Scientist: This site on the bAvd-like domain-containing protein mixes aromatic and aliphatic side chains with charges of both signs, so a binder has to suit oily and polar surface side by side. Ours is a 94-residue helical minibinder.

The target is: MSSDLLIRQKCEEMIAYGYVALRQFPKFEKHVLAAEIRQVMWGILRLIVVCNKRYHKKTTLQELDAELDLLRAQIRISKELGYIDFKKYEHWSKLNNEIGRMVGGWIKAFTGNGK

The starting design, our first baseline, is: HSYDEMAIEFQQKVFEAVLSEDVEGVEDAVEEHKKEVAEIGEDDMEEKIEALEIELNFLQALKKALEEAGNDEEIIKVISDYIKDIEEFLAKAQ

A model of the two together, with the target as the first chain:
């Protein structure tokens, strides 16, 4: 089983948790913050898929790392706005951080020392 | 169509239907996807198995999240039935 499959599977787990958490958001956020979070989560998955297909991965991995940081901020903001409780914030953040550690390892393996 | 694109489209349709609590939307997405998977031929069997393993992981993760949230019994049943179909296929492929 390849490391890229493991990262993809973790991303799918994070998205599933995120979608259920997003159902708790106020209705007006469906087209605002909740929509932006959905787009970022799917963007992360698409970058994982594209990265596996590209010969030159550096730019894609940098974009992936940036999108994971954006999602982390969005999850924190969702908790600060009261849309999710601390338990959901903690678990959703944990899933996102696990993906980030896998991507960090991927960057180091591809670029030698993570530069 | 790449099989990755087919999988992502299926997942997006299911997740958006779940967000809207649309049981028929989940059913329709599953039925459409079953037809698309059925068109994968024997020459691509290894890719078919990998795609179904990805779908299985996705469906199991979604089912667990819905069970924790509660009150999604109809959607959980649709998802569970498809999980069973996939598990039966994968067991035969071994």
């Amino acid at each position: 089983m390849s490391s890229d499959l493991l990262i993809r599977q973790k991303c799918e787990e994070m998205i599933a948790y995120g979608y259920v958490a997003l159902r708790q958001f106020p209705k007006f956020e469906k087209h605002v913050l909740a929509a932006e979070i959905r787009q970022v989560m799917w963007g992360i998955l698409r970058l994982i898929v594209v990265c596996n297909k590209r010969y030159h991965k550096k730019t894609t991995l940098q974009e992936l790392d940036a999108e994971l940081d954006l999602l982390r901020a969005q999850i924190r903001i969702s908790k600060e706005l009261g849309y999710i409780d601390f338990k959901k914030y903690e678990h959703w953040s944990k899933l996102n951080n696990e993906i980030g550690r896998m991507v960090g390892g991927w960057i180091k393996a591809f670029t030698g020392n993570g530069k | 169509h790449s099989y990755d694109e087919m999988a992502i489209e299926f997942q997006q349709k299911v997740f958006e239907a779940v967000l809207s609590e649309d049981v028929e939307g989940v059913e329709d997405a599953v039925e459409e996807h079953k037809k698309e998977v059925a068109e994968i031929g024997e020459d691509d069997m290894e890719e078919k198995i990998e795609a179904l393993e990805i779908e299985l992981n996705f469906l199991q993760a979604l089912k667990k999240a819905l069970e924790e949230a509660g009150n999604d019994e109809e959607i959980i049943k649709v998802i569970s039935d498809y999980i069973k179909d996939i598990e039966e296929f994968l067991a035969k492929a071994q």

Colleague: The complexes are computer models, so every binding outcome is a prediction rather than a measurement.

Scientist: The first round puts tyrosine in place of Glu21, a binder loop residue that only grazes target Arg23. What happens?

Colleague: It is predicted to strengthen binding and joins the baseline. The ring rests against Arg23, probably giving the flat guanidinium group a broader surface than glutamate offers.

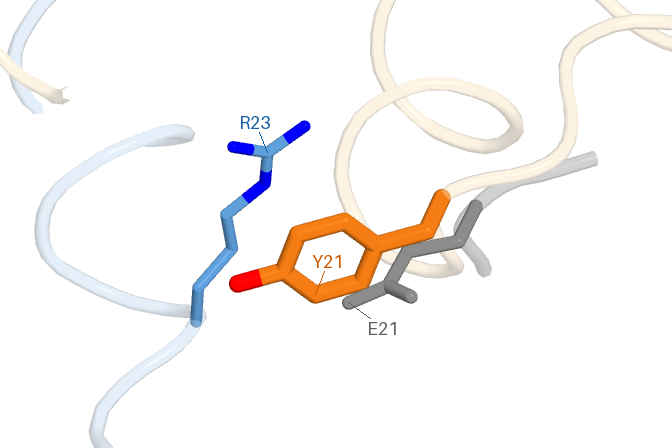
Tyrosine (orange) in place of binder Glu21 (gray), with target Arg23 (blue). Only one of the repeated predictions is pictured each time, with dashes for its possible hydrogen bonds; a bond that most other predictions lack is treated as absent in the text.

Scientist: What about glutamate in place of Leu19, which lies on the binder's first helix against target Tyr19, Leu22, Arg23 and Arg38?

Colleague: That is a far poorer predicted binder. Glutamate keeps Tyr19 and forms a salt bridge with Arg38, but leaves Leu22 and Arg23, while binder Glu16 loses its links to target Tyr19 and Arg38. In this baseline, the exchange apparently costs more than it returns.

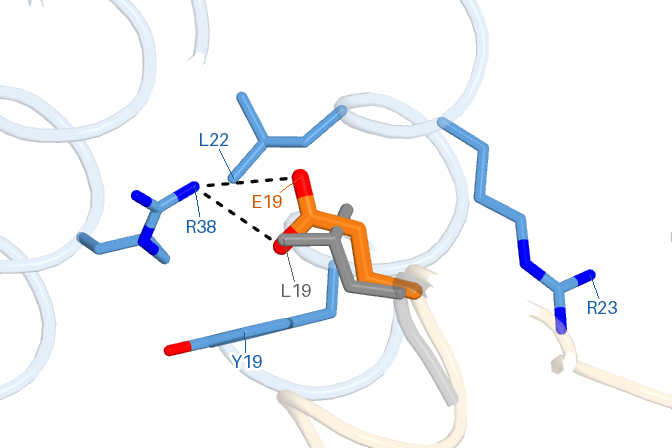
Glutamate in place of binder Leu19, with target Tyr19, Leu22, Arg23 and Arg38.

Scientist: Binder Ile8 touches target Trp42, Leu45 and Arg46. How does tryptophan in place of Ile8 fare?

Colleague: It is predicted to weaken binding greatly. Tryptophan touches the same residues, so the contacts explain little. Its bulk may fit poorly.

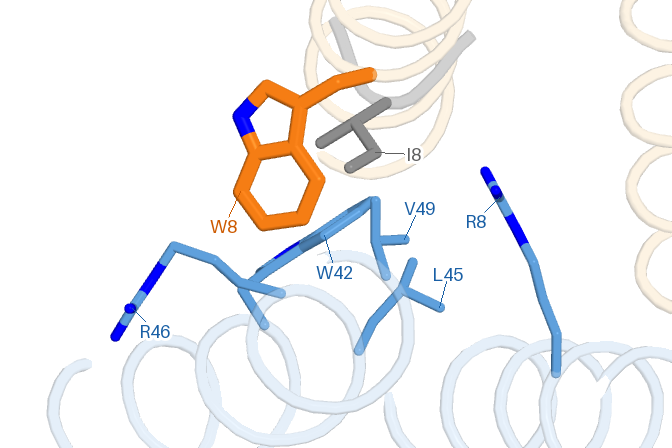
Tryptophan in place of binder Ile8, with target Trp42, Leu45 and Arg46.

Scientist: And glutamate in place of Gln11, which hydrogen-bonds to target Glu12 and leans on target Trp42?

Colleague: Predicted binding hardly changes, so glutamine stays. The Trp42 contact persists, and the like charge near Glu12 seems no worse than the amide.

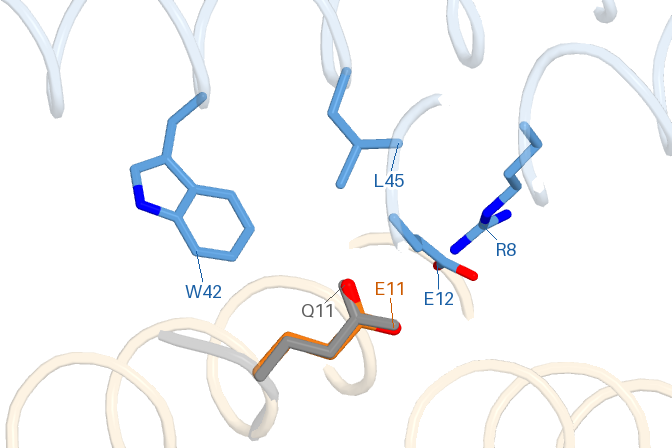
Glutamate in place of binder Gln11, with target Glu12 and Trp42.

Scientist: Suppose asparagine goes in place of Tyr21, the binder ring resting on target Arg23.

Colleague: The result is a much poorer predicted binder. Asparagine hydrogen-bonds to Arg23, but the ring contact goes, as does the bond from binder Val18's backbone to that arginine. The ring may help position Arg23.

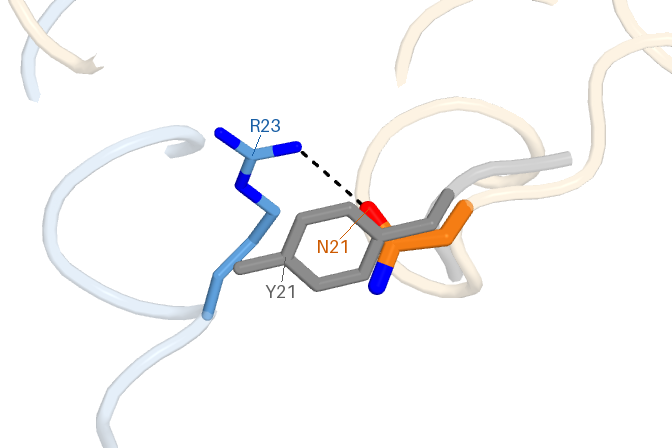
Asparagine in place of binder Tyr21, with target Arg23.

Scientist: What does aspartate in place of Val18 do, given that valine's backbone bond to target Arg23?

Colleague: It is predicted to weaken binding sharply. The model cannot place the binder reliably, so there are no contacts to interpret. Aspartate may simply suit this helical position badly.

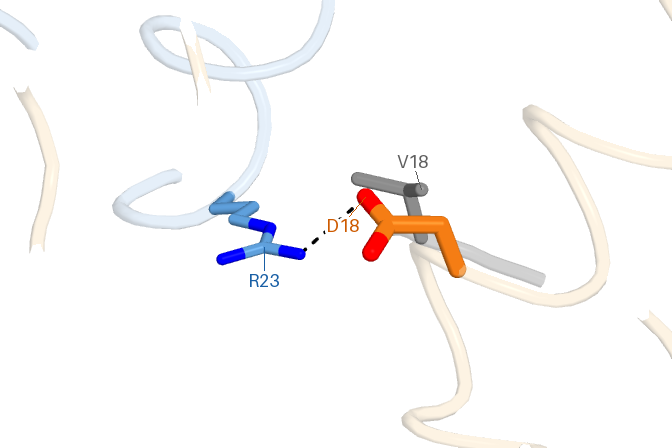
Aspartate in place of binder Val18, with target Arg23.

Scientist: On the binder's fourth helix, Ile75 just brushes target Arg23. What about aspartate in place of Ile75?

Colleague: Predicted binding stays level, and isoleucine remains. A salt bridge to Arg23 appears, but perhaps only repays the cost of stripping water from the charges.

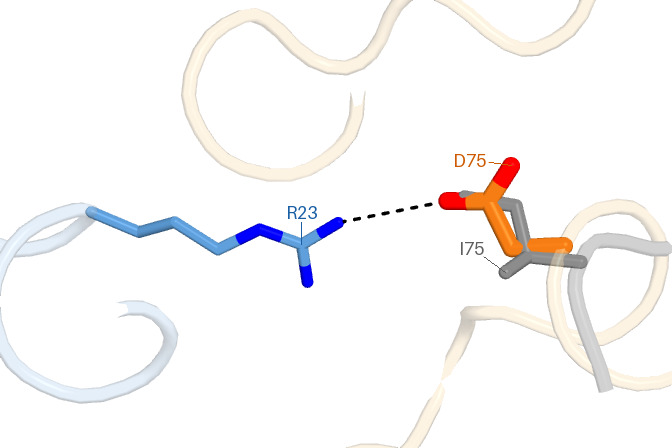
Aspartate in place of binder Ile75, with target Arg23.

Scientist: This round has aspartate in place of Ser20, a binder residue with no lasting target contact.

Colleague: That gives a better predicted binder and a new baseline. Aspartate forms a salt bridge with target Lys30. A larger polar side chain may suit this spot, though the contact alone doesn't prove that charge is responsible.

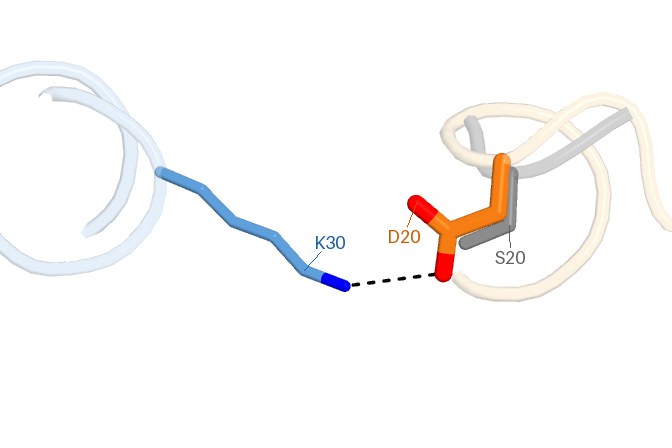
Aspartate in place of binder Ser20, with target Lys30.

Scientist: Binder Gln11 still meets target Glu12 and Trp42. How about alanine in place of Gln11?

Colleague: The mutation is predicted to strengthen binding and is carried forward. Alanine scarcely reaches Trp42, but binder Phe58 now settles against target Trp42 and Leu45, and binder Lys64 pairs with target Glu13. Binder Asp4 loses target Arg8 and Val49. Removing a polar group may let the nonpolar surfaces meet more closely.

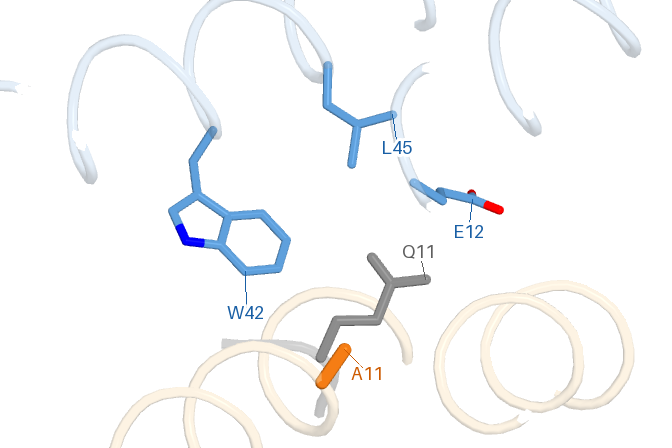
Alanine in place of binder Gln11, with target Glu12, Trp42 and Leu45.

Scientist: And leucine in place of Ala65, which touches target Ala16 from the binder's third helix?

Colleague: It is an equivalent predicted binder, so alanine stays. Leucine also reaches target Tyr17 and Val20, but binder Lys64 loses its salt bridge. The changes may offset each other.

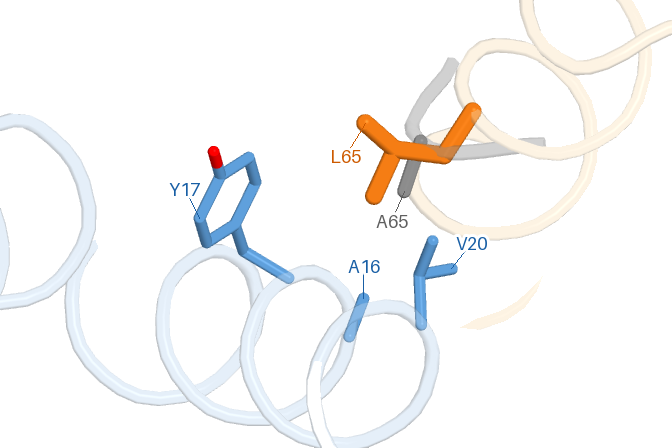
Leucine in place of binder Ala65, with target Ala16, Tyr17 and Val20.

Scientist: What of isoleucine in place of Leu19, amid target Tyr19, Leu22, Arg23 and Arg38?

Colleague: Predicted binding is about the same, and the baseline stands. Isoleucine keeps all those partners, so the branching seems unimportant.

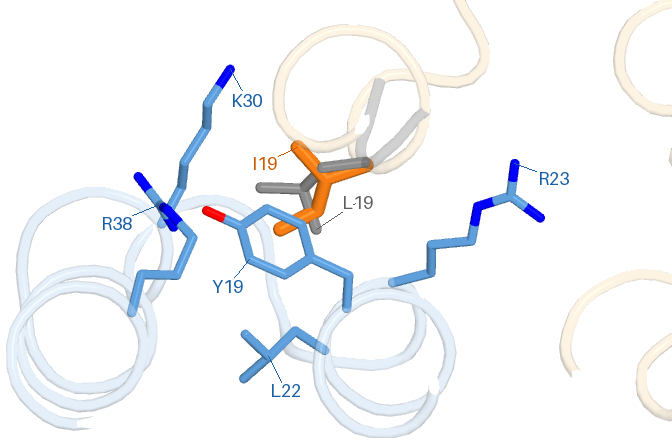
Isoleucine in place of binder Leu19, with target Tyr19, Leu22, Arg23 and Arg38.

Scientist: Binder Phe15 nestles among target Ile15, Ala16, Tyr19 and Trp42. What follows from tyrosine in place of Phe15?

Colleague: Little change is predicted, so phenylalanine remains. The ring keeps the same neighbours, and the hydroxyl appears tolerated without adding anything.

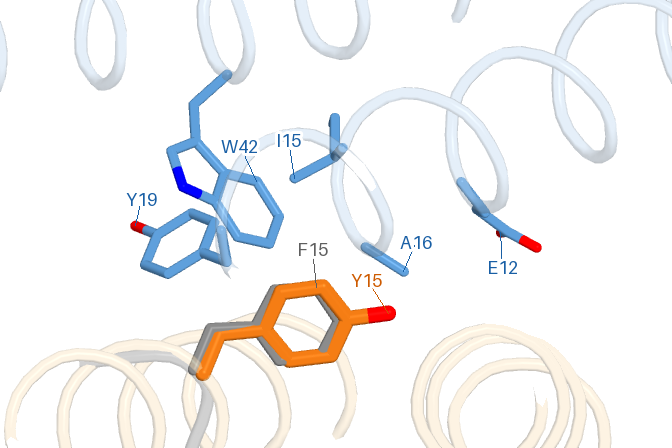
Tyrosine in place of binder Phe15, with target Ile15, Ala16, Tyr19 and Trp42.

Scientist: How about leucine in place of Ala11, which only skims target Trp42?

Colleague: It is neither a better nor a poorer predicted binder, and alanine is kept. Leucine also just skims Trp42. This suggests that alanine's advantage comes from losing polarity more than from being small.

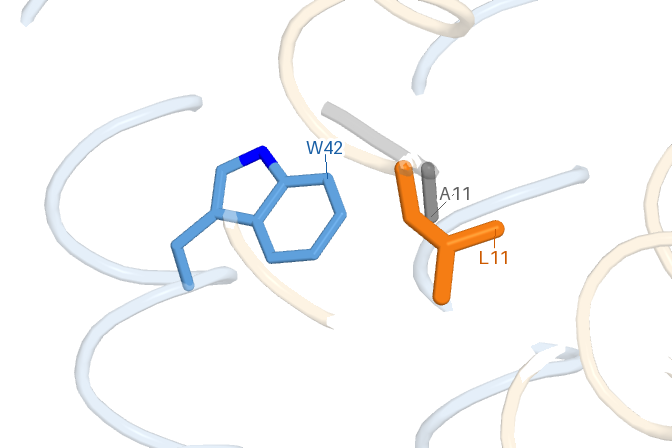
Leucine in place of binder Ala11, with target Trp42.

Scientist: Binder Asp20 has its salt bridge to target Lys30. What happens with asparagine in place of Asp20?

Colleague: Predicted binding holds steady, and aspartate stays. Asparagine makes no stable target contact, so the bridge looks dispensable, and the contacts don't fully explain the earlier gain over serine.

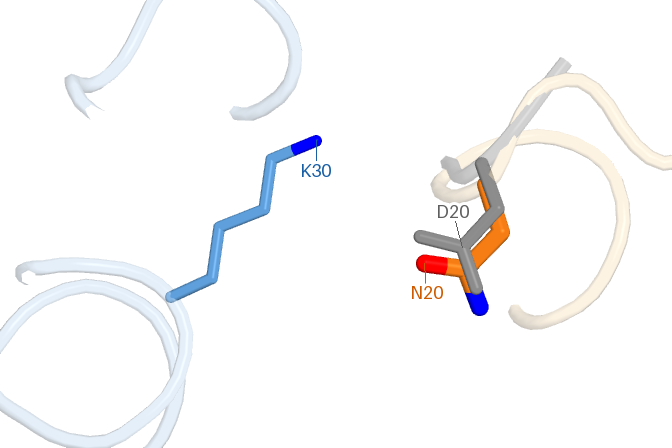
Asparagine in place of binder Asp20, with target Lys30.

Scientist: And tryptophan in place of Val18, whose backbone bonds to target Arg23?

Colleague: That is predicted to weaken binding. The backbone bond survives and the indole lies against target Tyr19, Val20 and Arg23, while binder Lys64 loses its salt bridge. Accommodating the large ring may strain the fit despite the added contact.

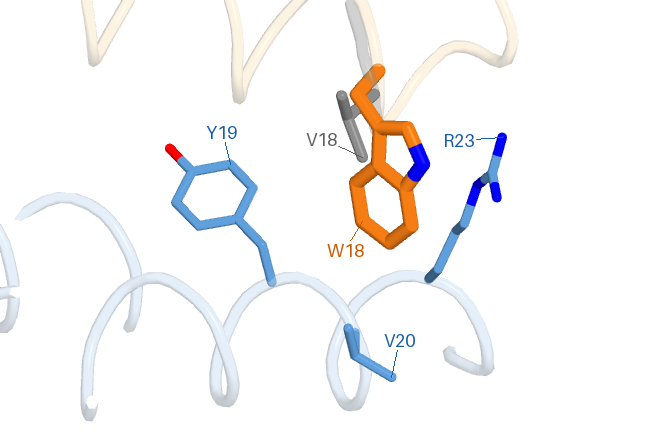
Tryptophan in place of binder Val18, with target Tyr19, Val20 and Arg23.

Scientist: Glutamate in place of Leu19 comes up again, with leucine still against target Tyr19, Leu22, Arg23 and Arg38. How does it fare on this baseline?

Colleague: Predicted binding is essentially unchanged, and leucine stays. Glutamate again touches Tyr19 and pairs with Arg38, but now retains Leu22, and binder Glu16 keeps its own bridge to Arg38. That may explain the milder result: a mutation's effect can depend on the surrounding sequence.

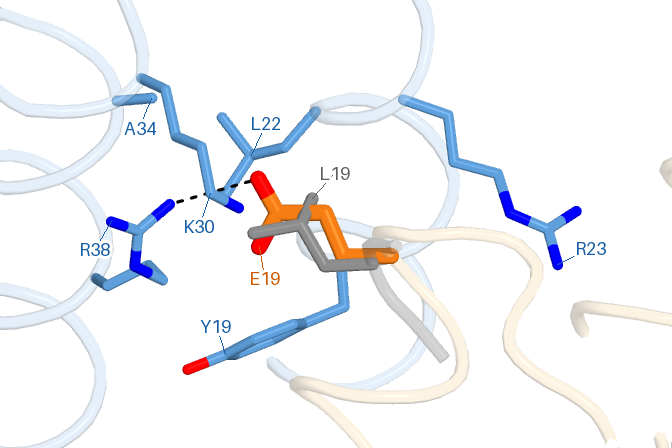
Glutamate in place of binder Leu19, with target Tyr19, Leu22, Arg23, Lys30 and Arg38.

Scientist: Binder Asp4 has only a glancing contact with target Lys53. What about glutamate in place of Asp4?

Colleague: It makes a better predicted binder and becomes the baseline. Glutamate forms salt bridges with target Arg8 and Lys53, probably because its extra methylene brings the charge within reach of both.

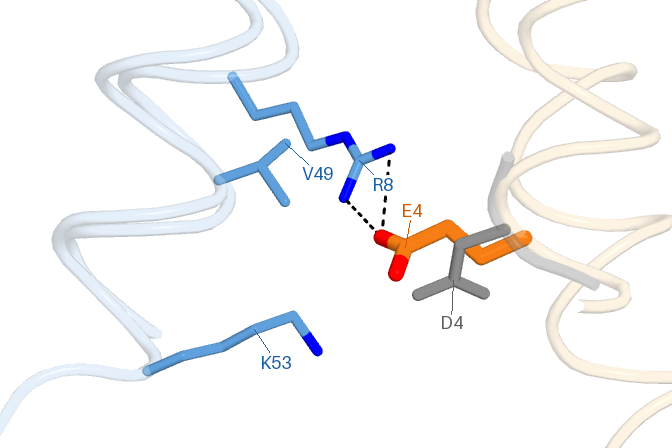
Glutamate in place of binder Asp4, with target Arg8, Val49 and Lys53.

Scientist: Which design is best overall?

Colleague: That one, carrying Glu4, Ala11, Asp20 and Tyr21. It is a far better predicted binder than the start, with a confidently modelled interface.

Its sequence is: HSYEEMAIEFAQKVFEAVLDYDVEGVEDAVEEHKKEVAEIGEDDMEEKIEALEIELNFLQALKKALEEAGNDEEIIKVISDYIKDIEEFLAKAQ

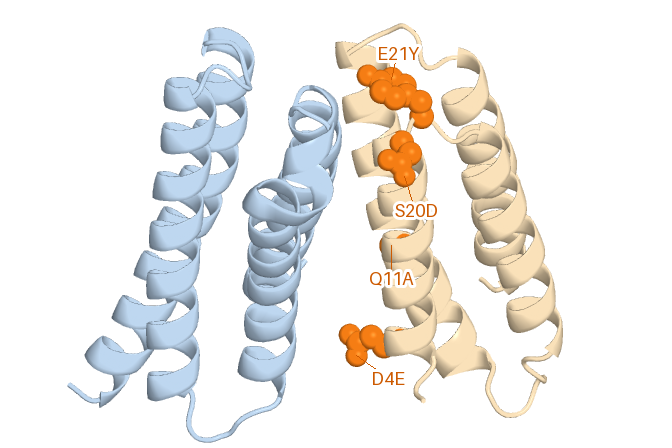
The final complex, with the target pale blue, the binder pale orange and the side chains that differ from the start as orange spheres.

Scientist: So what does this target want from a binder?

Colleague: The predictions favor a nonpolar centre. An aromatic ring at binder position 15 covers target Ile15, Ala16, Tyr19 and Trp42, with binder Phe58 also against Trp42. Position 11 does best with alanine or leucine, and position 19 accepts leucine or isoleucine, whereas glutamate there is risky.

Around that centre, they favor tyrosine at binder position 21 against target Arg23, valine at 18, and the longer acid at 4 to reach target Arg8 and Lys53. Aspartate or asparagine serves at 20. They argue against tryptophan at 8 or 18, aspartate at 18 and asparagine at 21, and against assuming that another salt bridge or more contact will improve predicted binding.